# Reading Changes in a Minibinder for 8-oxo-dGTP Diphosphatase

The target is 8-oxo-dGTP diphosphatase from a member of the Microgenomates group.

Target sequence: MTSKMRKVPKIVTLFILNSENKLLIVKRSKNKWILADKWGYPGGVMEKGETTETAVHREVVPKVGFDVTIANIGKKQRMILSNKEVDVIPVLCRSDSSEVKLNYKNSKYKWIDPKELLTYNLGVKKDFVIKMTKSVGLIIQ

Starting binder, a 67-residue minibinder: MVREMAELIAFQGLLNTLLDRLEEEAAEEISRRVPPGEVDRRMRALNREVEAEAARLRAESGLPPLQ

The predicted pose of the binder on its target:
Amino acid sequence: MTSKMRKVPKIVTLFILNSENKLLIVKRSKNKWILADKWGYPGGVMEKGETTETAVHREVVPKVGFDVTIANIGKKQRMILSNKEVDVIPVLCRSDSSEVKLNYKNSKYKWIDPKELLTYNLGVKKDFVIKMTKSVGLIIQ
Amino acid sequence: MVREMAELIAFQGLLNTLLDRLEEEAAEEISRRVPPGEVDRRMRALNREVEAEAARLRAESGLPPLQ
């Protein structure tokens, strides 16, 4: 593979709302070696040739114990790191369930008010969070 | 590997699924070079390096620690 054919990793980042319009965040398991026990968004790495829809459904059930309805697929956002690029696809999802059954990758969860999302320091820059949520139509003022 | 993980953590690190992929790759590489009983110790040492670098990058950018 040449540098001209470099593959940029694609990930889906899930904004999951329950029936009370609360947003799901998850806490990285204490059993992880790297950056254990920190809050973040549920998501997954897209596989080669996989559609965004397929990736969402493949990733969500194992990680949170329920499936979702996809409400909106946002525009791809390019995340720039010093030596690589990552494509982030934000996806707005809805669930009829608030009962989360986490797999081994996350140890805790919380349903938060989306309007308070920017008060949480989940490690993503504020302007990038605004771009993602705007792209899927999630109101976070 | 350390710099890449640290940047992901420091600026974009709540995209845990990519971090999981990098962690798995590091564990596979280490497991090929050390006995099975040493993998955990070596991965914890790697984590210390990653967290230190991520903290430096966040401090340089005026960002608070991760929650």
């Amino acid at each position: 593979m040449t540098s001209k054919m470099r593959k940029v990793p694609k990930i889906v980042t899930l904004f999951i709302l329950n029936s009370e319009n609360k947003l799901l965040i998850v806490k990285r398991s204490k059993n992880k070696w790297i950056l254990a026990d920190k809050w973040g968004y549920p998501g997954g790495v897209m596989e080669k040739g996989e559609t965004t829809e397929t990736a969402v459904h493949r990733e969500v059930v194992p990680k949170v114990g329920f499936d979702v309805t996809i409400a909106n697929i946002g525009k791809k956002q390019r995340m720039i790191l010093s030596n690589k690029e990552v494509d982030v696809i934000p996806v707005l999802c809805r669930s009829d369930s608030s009962e989360v059954k986490l797999n081994y990758k996350n140890s805790k969860y919380k349903w938060i008010d989306p309007k308070e999302l920017l008060t949480y320091n989940l490690g993503v820059k504020k302007d990038f969070v605004i771009k993602m949520t705007k792209s899927v139509g999630l109101i976070i003022q | 590997m350390v710099r890449e993980m640290a940047e992901l953590i420091a600026f974009q690190g709540l995209l845990n699924t990519l971090l999981d992929r990098l962690e798995e790759e590091a564990a596979e590489e280490i497991s090929r070079r050390v006995p099975p009983g040493e993998v955990d110790r070596r991965m914890r040492a790697l984590n210390r390096e990653v967290e230190a670098e991520a903290a430096r990058l966040r401090a340089e950018s005026g960002l608070p620690p991760l929650q």

The structures and binding effects described here all come from computational prediction; none has been measured.

## T17V/A27P

Changing T17 to valine and A27 to proline gives a variant that is predicted to destabilize the complex, so the starting design remains the baseline. Both residues sit on the binder's helix 2. In the baseline, T17 lies against the target's G43 and G44, while A27 rests on the target's W33. The model finds no reliable placement for the variant, so its new contacts can't be read. Proline tends to disrupt a helix, which may contribute, but the two changes are not separated here.

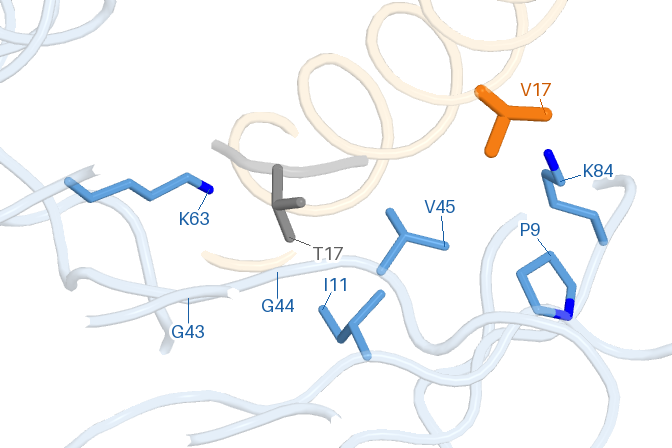
T17V on binder helix 2, laid onto the earlier design's pose, near target residues I11, G43, G44 and V45; the old side chain is gray, the new one orange and the target blue. Here and below, any dashes link polar atoms that lie close in one sampled model; the discussion ignores those that don't recur across predictions.

## L14F

L14F, a single change in the loop between helices 1 and 2, is predicted to stabilize the complex and becomes the new baseline. The original leucine touches the target's G40, L122 and V124. The phenylalanine keeps L122 and reaches Y41, giving up the other two. Nearby, the binder's T17 gains side-chain hydrogen bonds to the backbone of the target's G43 and G44. A plausible reason for the gain is that a larger, aromatic side chain suits a surface that offers both an aromatic and an aliphatic neighbor.

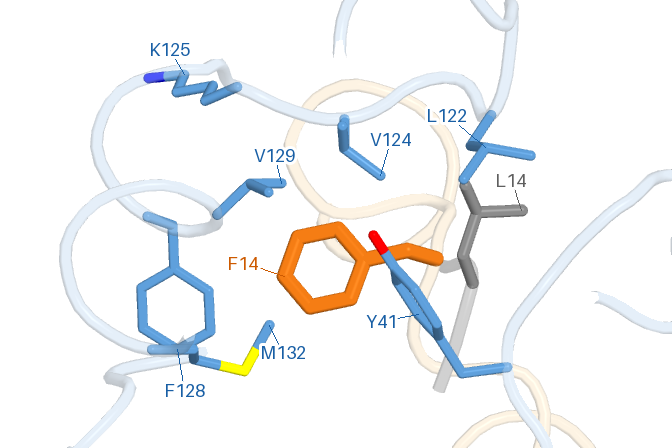
L14F in the binder's first loop, with target residues Y41, L122, V124 and F128.

## G13P/N16H

With G13 changed to proline and N16 to histidine, the variant is more likely to bind, by the model, and both changes are carried forward. G13 is in the first loop, where the glycine makes only slight contact with the target's L122, G123 and V124; P13 settles against V124. N16 opens helix 2 and touches the target's R28 and G40. H16 keeps those contacts, adds W39, and forms side-chain hydrogen bonds to the backbone of K38 and G40. At the far end of the binder, L66 loses G123 while the backbone of Q67 gains a hydrogen bond to K38. The new contacts fit the prediction, but this variant alone cannot say which change matters.

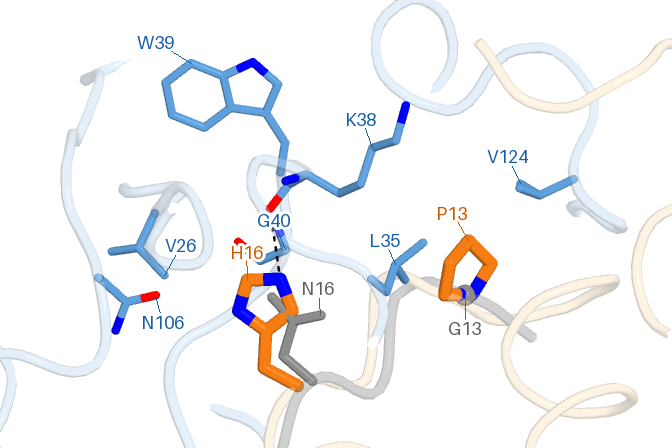
G13P and N16H, with target residues K38, W39, G40 and V124.

## F11L/D20Q

Replacing F11 with leucine and D20 with glutamine is predicted to destabilize the complex strongly, and the baseline stays as it was. F11, near the end of helix 1, packs against the target's K125. D20, on helix 2, forms salt bridges with the target's R28 and K32. The variant has no trustworthy pose, so what replaces these contacts is unknown. Glutamine carries no charge and cannot form those salt bridges, which probably counts against it, though F11L may share the blame.

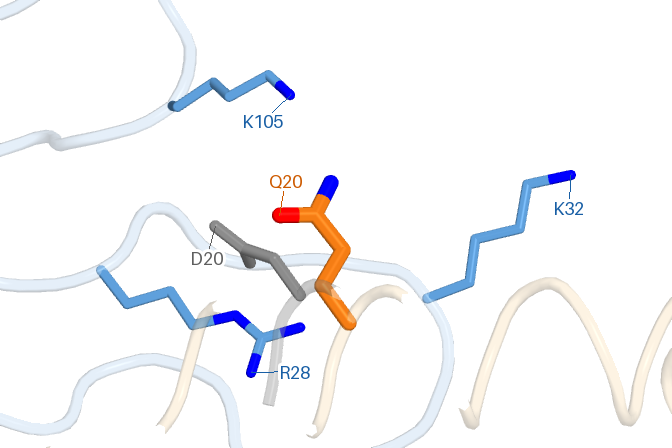
D20Q on binder helix 2, facing target residues R28, K32 and K105.

## H16N

The change H16N, which restores the original asparagine at the start of helix 2, is expected to enhance affinity and joins the baseline. On paper it gives up a good deal: H16 touches the target's R28, W39 and G40 and hydrogen-bonds to the backbone of K38 and G40, whereas N16 keeps only the packing on R28 and G40. Gains appear elsewhere. F14 reaches the target's L117, L15 reaches Y41, and the side chain of R58 hydrogen-bonds to the backbone of L122. Whether these compensate is uncertain; the local contacts alone do not explain the result.

Taken together with the G13P/N16H variant, this step is informative. The baseline now differs from the L14F design only by P13, so the favorable prediction does not depend on histidine, and proline at position 13 looks helpful in its own right.

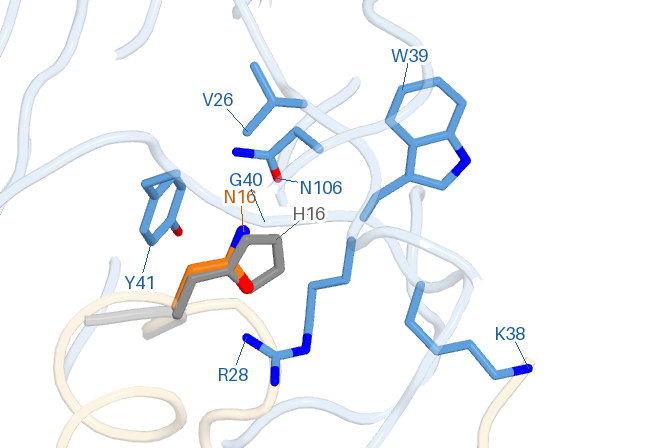
H16N at the start of binder helix 2, beside target residues R28, K38, W39 and G40.

## P64S

Exchanging P64 for serine makes the binder less likely to bind, by the model, and the proline is kept. P64 lies in the loop near the binder's C-terminus, where it packs against the target's L122 and G123. S64 makes no lasting contact with the target. The binder's F14 also loses L117, and L18 loses L81. Serine is smaller and more polar than proline, so it likely offers less nonpolar surface to L122.

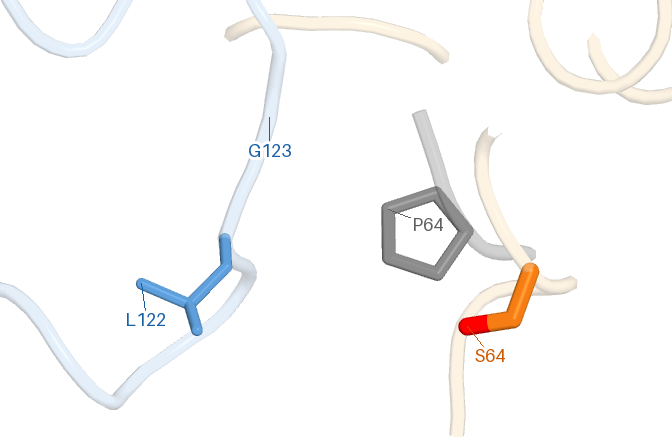
P64S in the binder's C-terminal loop, near target residues L122 and G123.

## Q12F/F14W

Two changes in the first loop, Q12 to phenylalanine and F14 to tryptophan, are together expected to reduce affinity sharply, and neither is adopted. In the baseline, Q12 packs on the target's M79 and F128 and uses its side chain to hydrogen-bond to the backbone of K125. F14 is surrounded by W39, G40, Y41, L117, Y120 and N121, and shares a backbone-to-backbone hydrogen bond with Y41.

F12 keeps M79 and picks up L81, but loses F128 and the hydrogen bond. W14 moves toward V124 and F128, retaining only Y41 from its former surroundings. Tryptophan is aromatic too, so its greater size may be what prevents it from filling the same place. The split between the two changes remains unknown.

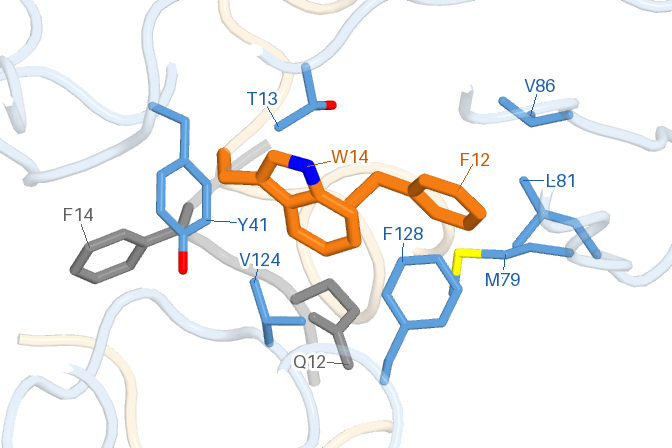
Q12F and F14W in the binder's first loop, with target residues Y41, M79, L81, V124 and F128.

## E7W/E24G

The variant with E7 changed to tryptophan and E24 to glycine is predicted to destabilize the complex by a wide margin, leaving the baseline unchanged. E7, on helix 1, packs against the target's L81 and S82 and hydrogen-bonds through its side chain to the backbone of S82. E24, on helix 2, makes only marginal contact with K105. No dependable pose is available for the variant. Tryptophan lacks the carboxylate that E7 uses at S82, a likely cost, but glycine's effect on helix 2 cannot be ruled out.

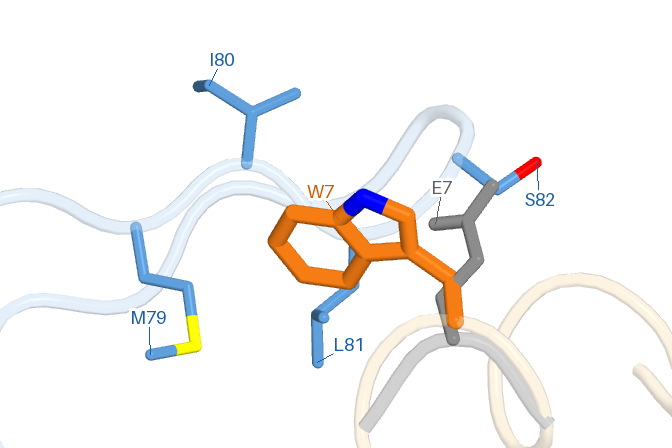
E7W on binder helix 1, laid onto the earlier design's pose, near target residues L81 and S82.

## F14L/M43A

Returning F14 to leucine while changing M43 to alanine yields a variant that is less likely to bind, by the model; the baseline holds. L14 still touches the target's W39, G40 and Y41 and keeps the backbone hydrogen bond with Y41, but L117, Y120 and N121 are lost. On helix 3, A43 continues to pack on W33, as M43 does. Its neighbors fare differently: V39 loses its contact with W33, and D40 loses its hydrogen bond to the same residue. Leucine's smaller, nonaromatic side chain probably covers less of the region around F14, though M43A may also contribute.

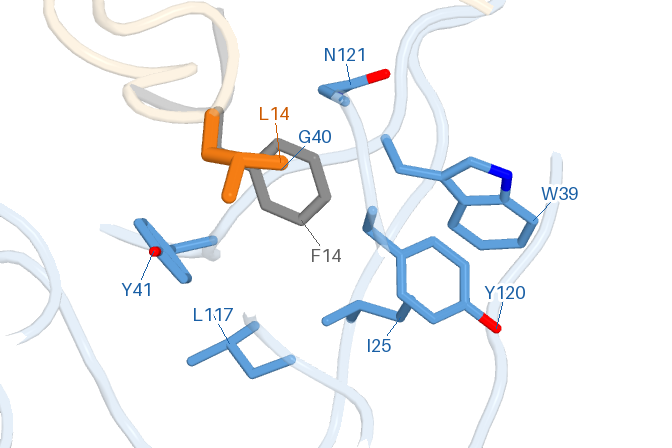
F14L in the binder's first loop, with target residues W39, Y41, L117, Y120 and N121.

## A27W

Putting tryptophan in place of A27 on helix 2 is expected to reduce affinity greatly, and alanine stays. Both side chains pack against the target's W33, so the direct contact survives. Away from the site, Q12 loses its hydrogen bond to the backbone of K125, L15 loses Y41 and L22 loses K84, while R21 gains V45 and L46 gains I34. Tryptophan is far bulkier than alanine and may not fit without disturbing the rest of the interface. The contact changes do not fully account for so large an effect.

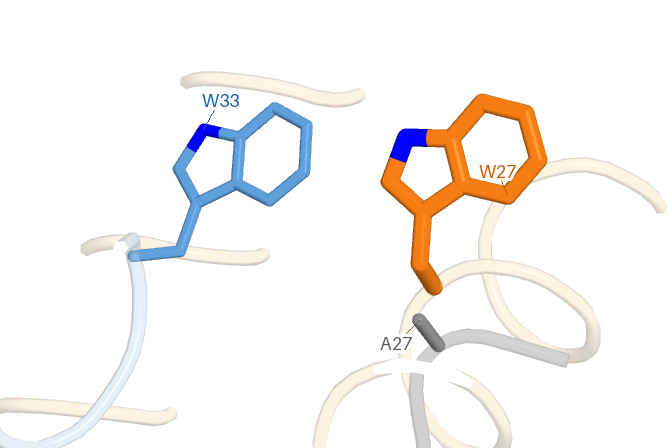
A27W on binder helix 2, against target residue W33.

## E4Y

E4Y, on helix 1, is predicted to leave the stability of the complex about the same, and the baseline is retained. E4 packs on the target's L81 and K84 and forms a salt bridge with K84. Y4 preserves both packing contacts but, being uncharged, loses the salt bridge. The binder's L18 also loses L81, and L22 loses K84. The retained packing may offset what is lost, suggesting that this position tolerates either side chain.

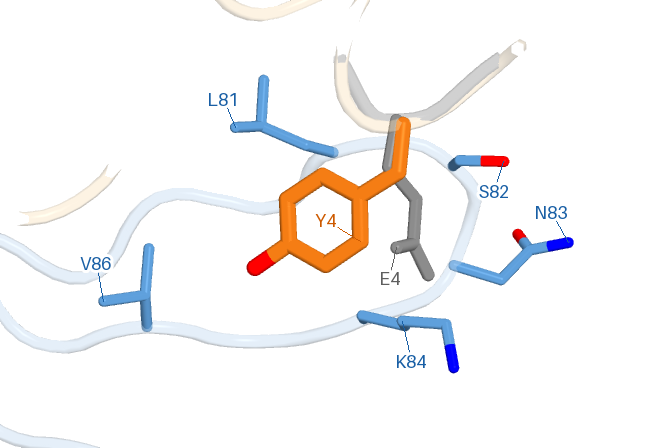
E4Y on binder helix 1, with target residues L81, S82, N83 and K84.

## L15F/V39Q

Changing L15 to phenylalanine and V39 to glutamine is predicted to destabilize the complex strongly, so neither change is kept. L15, in the first loop, packs against the target's Y41 and M79. V39, on helix 3, rests on W33. The model gives no clear placement for the variant. Glutamine is a polar replacement for a nonpolar side chain facing an aromatic ring, which may hurt, but phenylalanine's extra bulk at position 15 could matter as well.

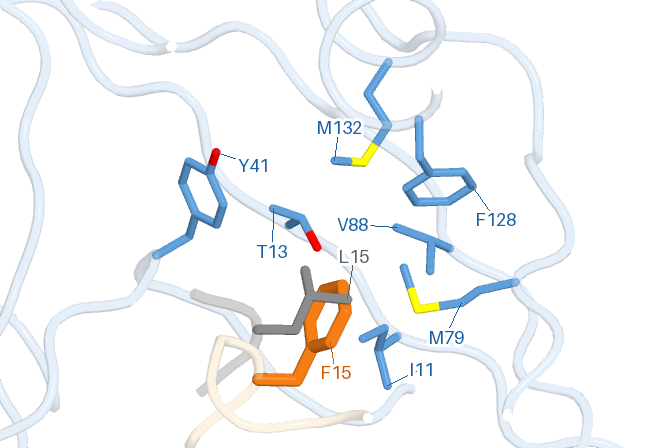
L15F in the binder's first loop, near target residues Y41, M79, V88 and F128.

## L19E

The single change L19E makes the binder much less likely to bind, by the model, and leucine remains in the baseline. L19 lies on helix 2 and packs against the target's R28 and L35. The variant lacks a pose firm enough to show where E19 goes. A negative charge might seem welcome beside R28, yet the prediction says otherwise. Most likely, a charged side chain is a poor substitute for leucine's nonpolar contact with L35.

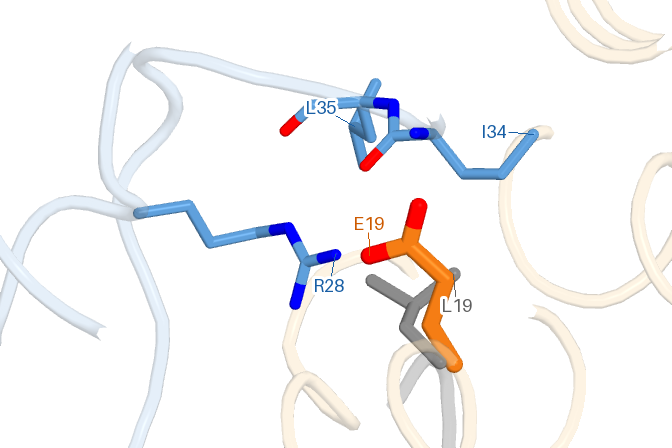
L19E on binder helix 2, laid onto the earlier design's pose, with target residues R28, I34 and L35.

## F11E/Q12E

Changing F11 and Q12 to glutamate gives a variant that is predicted to stabilize the complex, and it becomes the baseline. F11, near the end of helix 1, packs on the target's K125 and shares a backbone-to-backbone hydrogen bond with it. E11 keeps both contacts, extends them to V124, and adds a salt bridge with K125. In the adjoining loop, E12 still packs on the target's M79 and F128, but exchanges Q12's hydrogen bond to the backbone of K125 for one to N121. The new charge pairing at K125 is a reasonable explanation, although the share owed to each glutamate is not known.

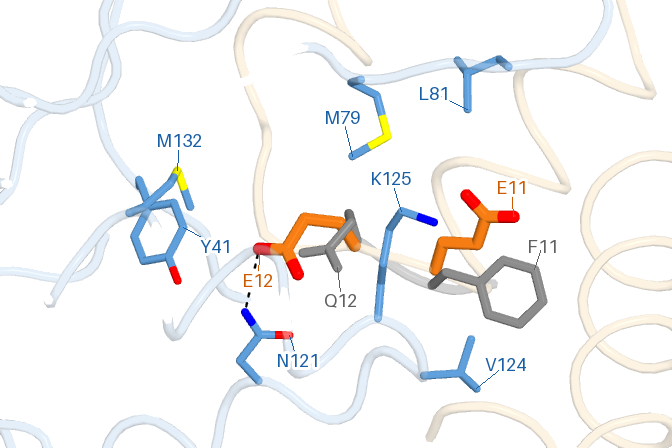
F11E and Q12E, with target residues M79, N121, V124 and K125.

## R21L/E25R

With R21 changed to leucine and E25 to arginine, the variant is expected to have reduced affinity, and the baseline stands. Both positions are on helix 2. R21 packs against the target's P9, whereas L21 turns to V45. E25 forms a salt bridge with K84; R25 instead places a second positive charge near that lysine. On helix 1, E4 loses its packing on K84, and E7 loses L81 along with its hydrogen bond to the backbone of S82. Like charges repel, so E25R is a likely contributor, but the role of R21L is not isolated.

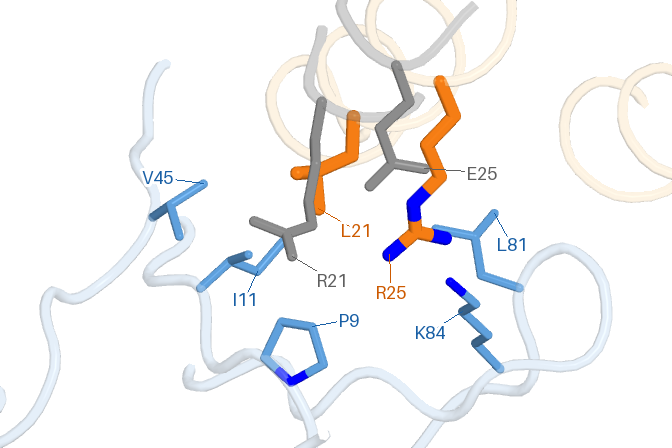
R21L and E25R on binder helix 2, with target residues P9, V45, L81 and K84.

## L22Y/E25R

Here L22 becomes tyrosine and E25 again becomes arginine, a combination predicted to destabilize the complex severely; the baseline is not replaced. L22 packs on the target's K84, the same lysine that E25 engages through a salt bridge. The variant's pose is too uncertain to read. Losing the favorable charge pairing at K84 probably hurts, as it may in the R21L/E25R variant, while the effect of tyrosine at position 22 stays unresolved.

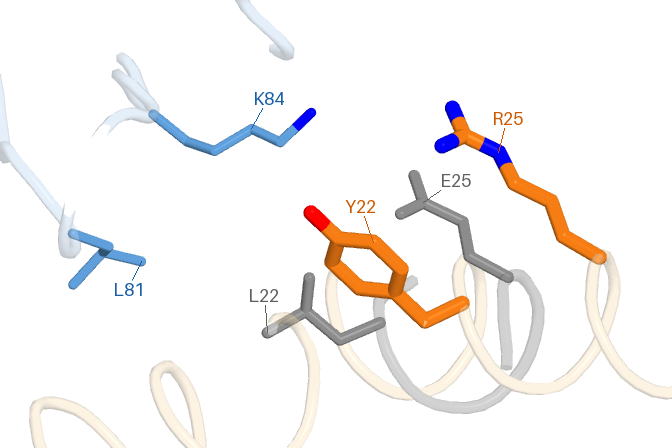
L22Y and E25R on binder helix 2, near target residues L81 and K84.

## E11W/N16S

Swapping E11 for tryptophan and N16 for serine makes the variant far less likely to bind, by the model, and the baseline stays in place. E11 pairs its charge with the target's K125, packs on V124 and K125, and shares backbone hydrogen bonds with both. W11 retains only packing on K125. At the start of helix 2, N16 touches R28 and G40, while S16 keeps R28 alone. Tryptophan cannot supply the negative charge that matches K125, a probable part of the loss, with N16S possibly adding to it.

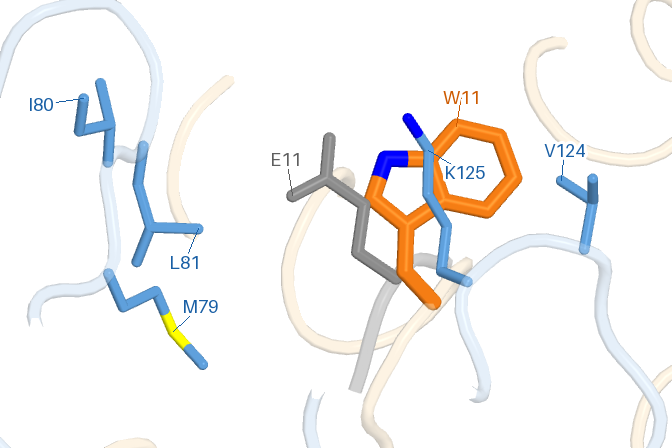
E11W near the end of binder helix 1, with target residues L81, V124 and K125.

## The final design

The overall best is the F11E/Q12E design. It differs from the start by four changes, F11E, Q12E, G13P and L14F, and the model rates it far more likely to bind than the starting design.

Final binder sequence: MVREMAELIAEEPFLNTLLDRLEEEAAEEISRRVPPGEVDRRMRALNREVEAEAARLRAESGLPPLQ

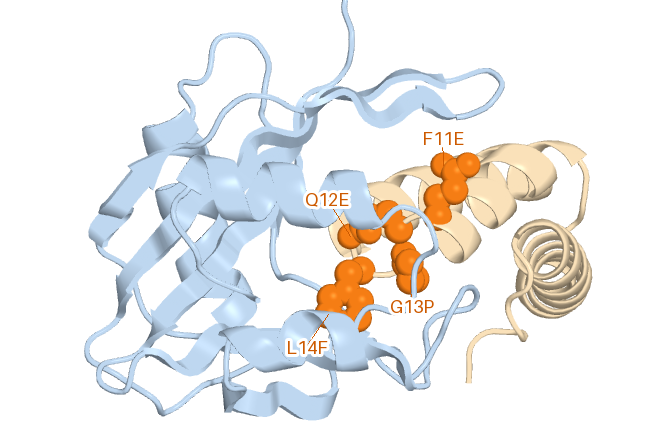
The whole final complex, with the target pale blue, the binder pale orange, and the side chains that differ from the start shown as orange spheres.

## What this target wants from a binder

The predictions favor a first loop that is shaped with care. Position 14 is best served by phenylalanine, which in the final model lies among the target's I25, W39, G40, Y41, L117, Y120 and N121. Leucine ranks lower when compared directly; tryptophan also fares badly, though only alongside Q12F. Proline is favored at position 13, and asparagine over histidine at position 16.

Beside this loop, the target's K125 appears to welcome negative charge. Glutamates at 11 and 12 do well as a pair, while leucine or tryptophan at 11 appears only in poorly ranked combinations.

Acidic side chains also suit the target's other basic patches. D20 and E23 face R28 and K32, and E25 faces K84. Neutralizing D20 or reversing the charge at E25 is best avoided, with the caution that each was changed only in company. E4 is more forgiving, since tyrosine does about as well there.

Between these charges, the interface needs nonpolar side chains of the right size. L19 should stay nonpolar, and P64 is preferred to serine. A27, against the target's W33, should stay small: tryptophan is strongly disfavored, and proline does poorly in combination with T17V. V39 and M43 also rest on W33, but their separate importance is untested. The broader lesson is that matching a neighbor's chemistry is not enough; the side chain must also fit, and keeping a contact does not guarantee a better prediction.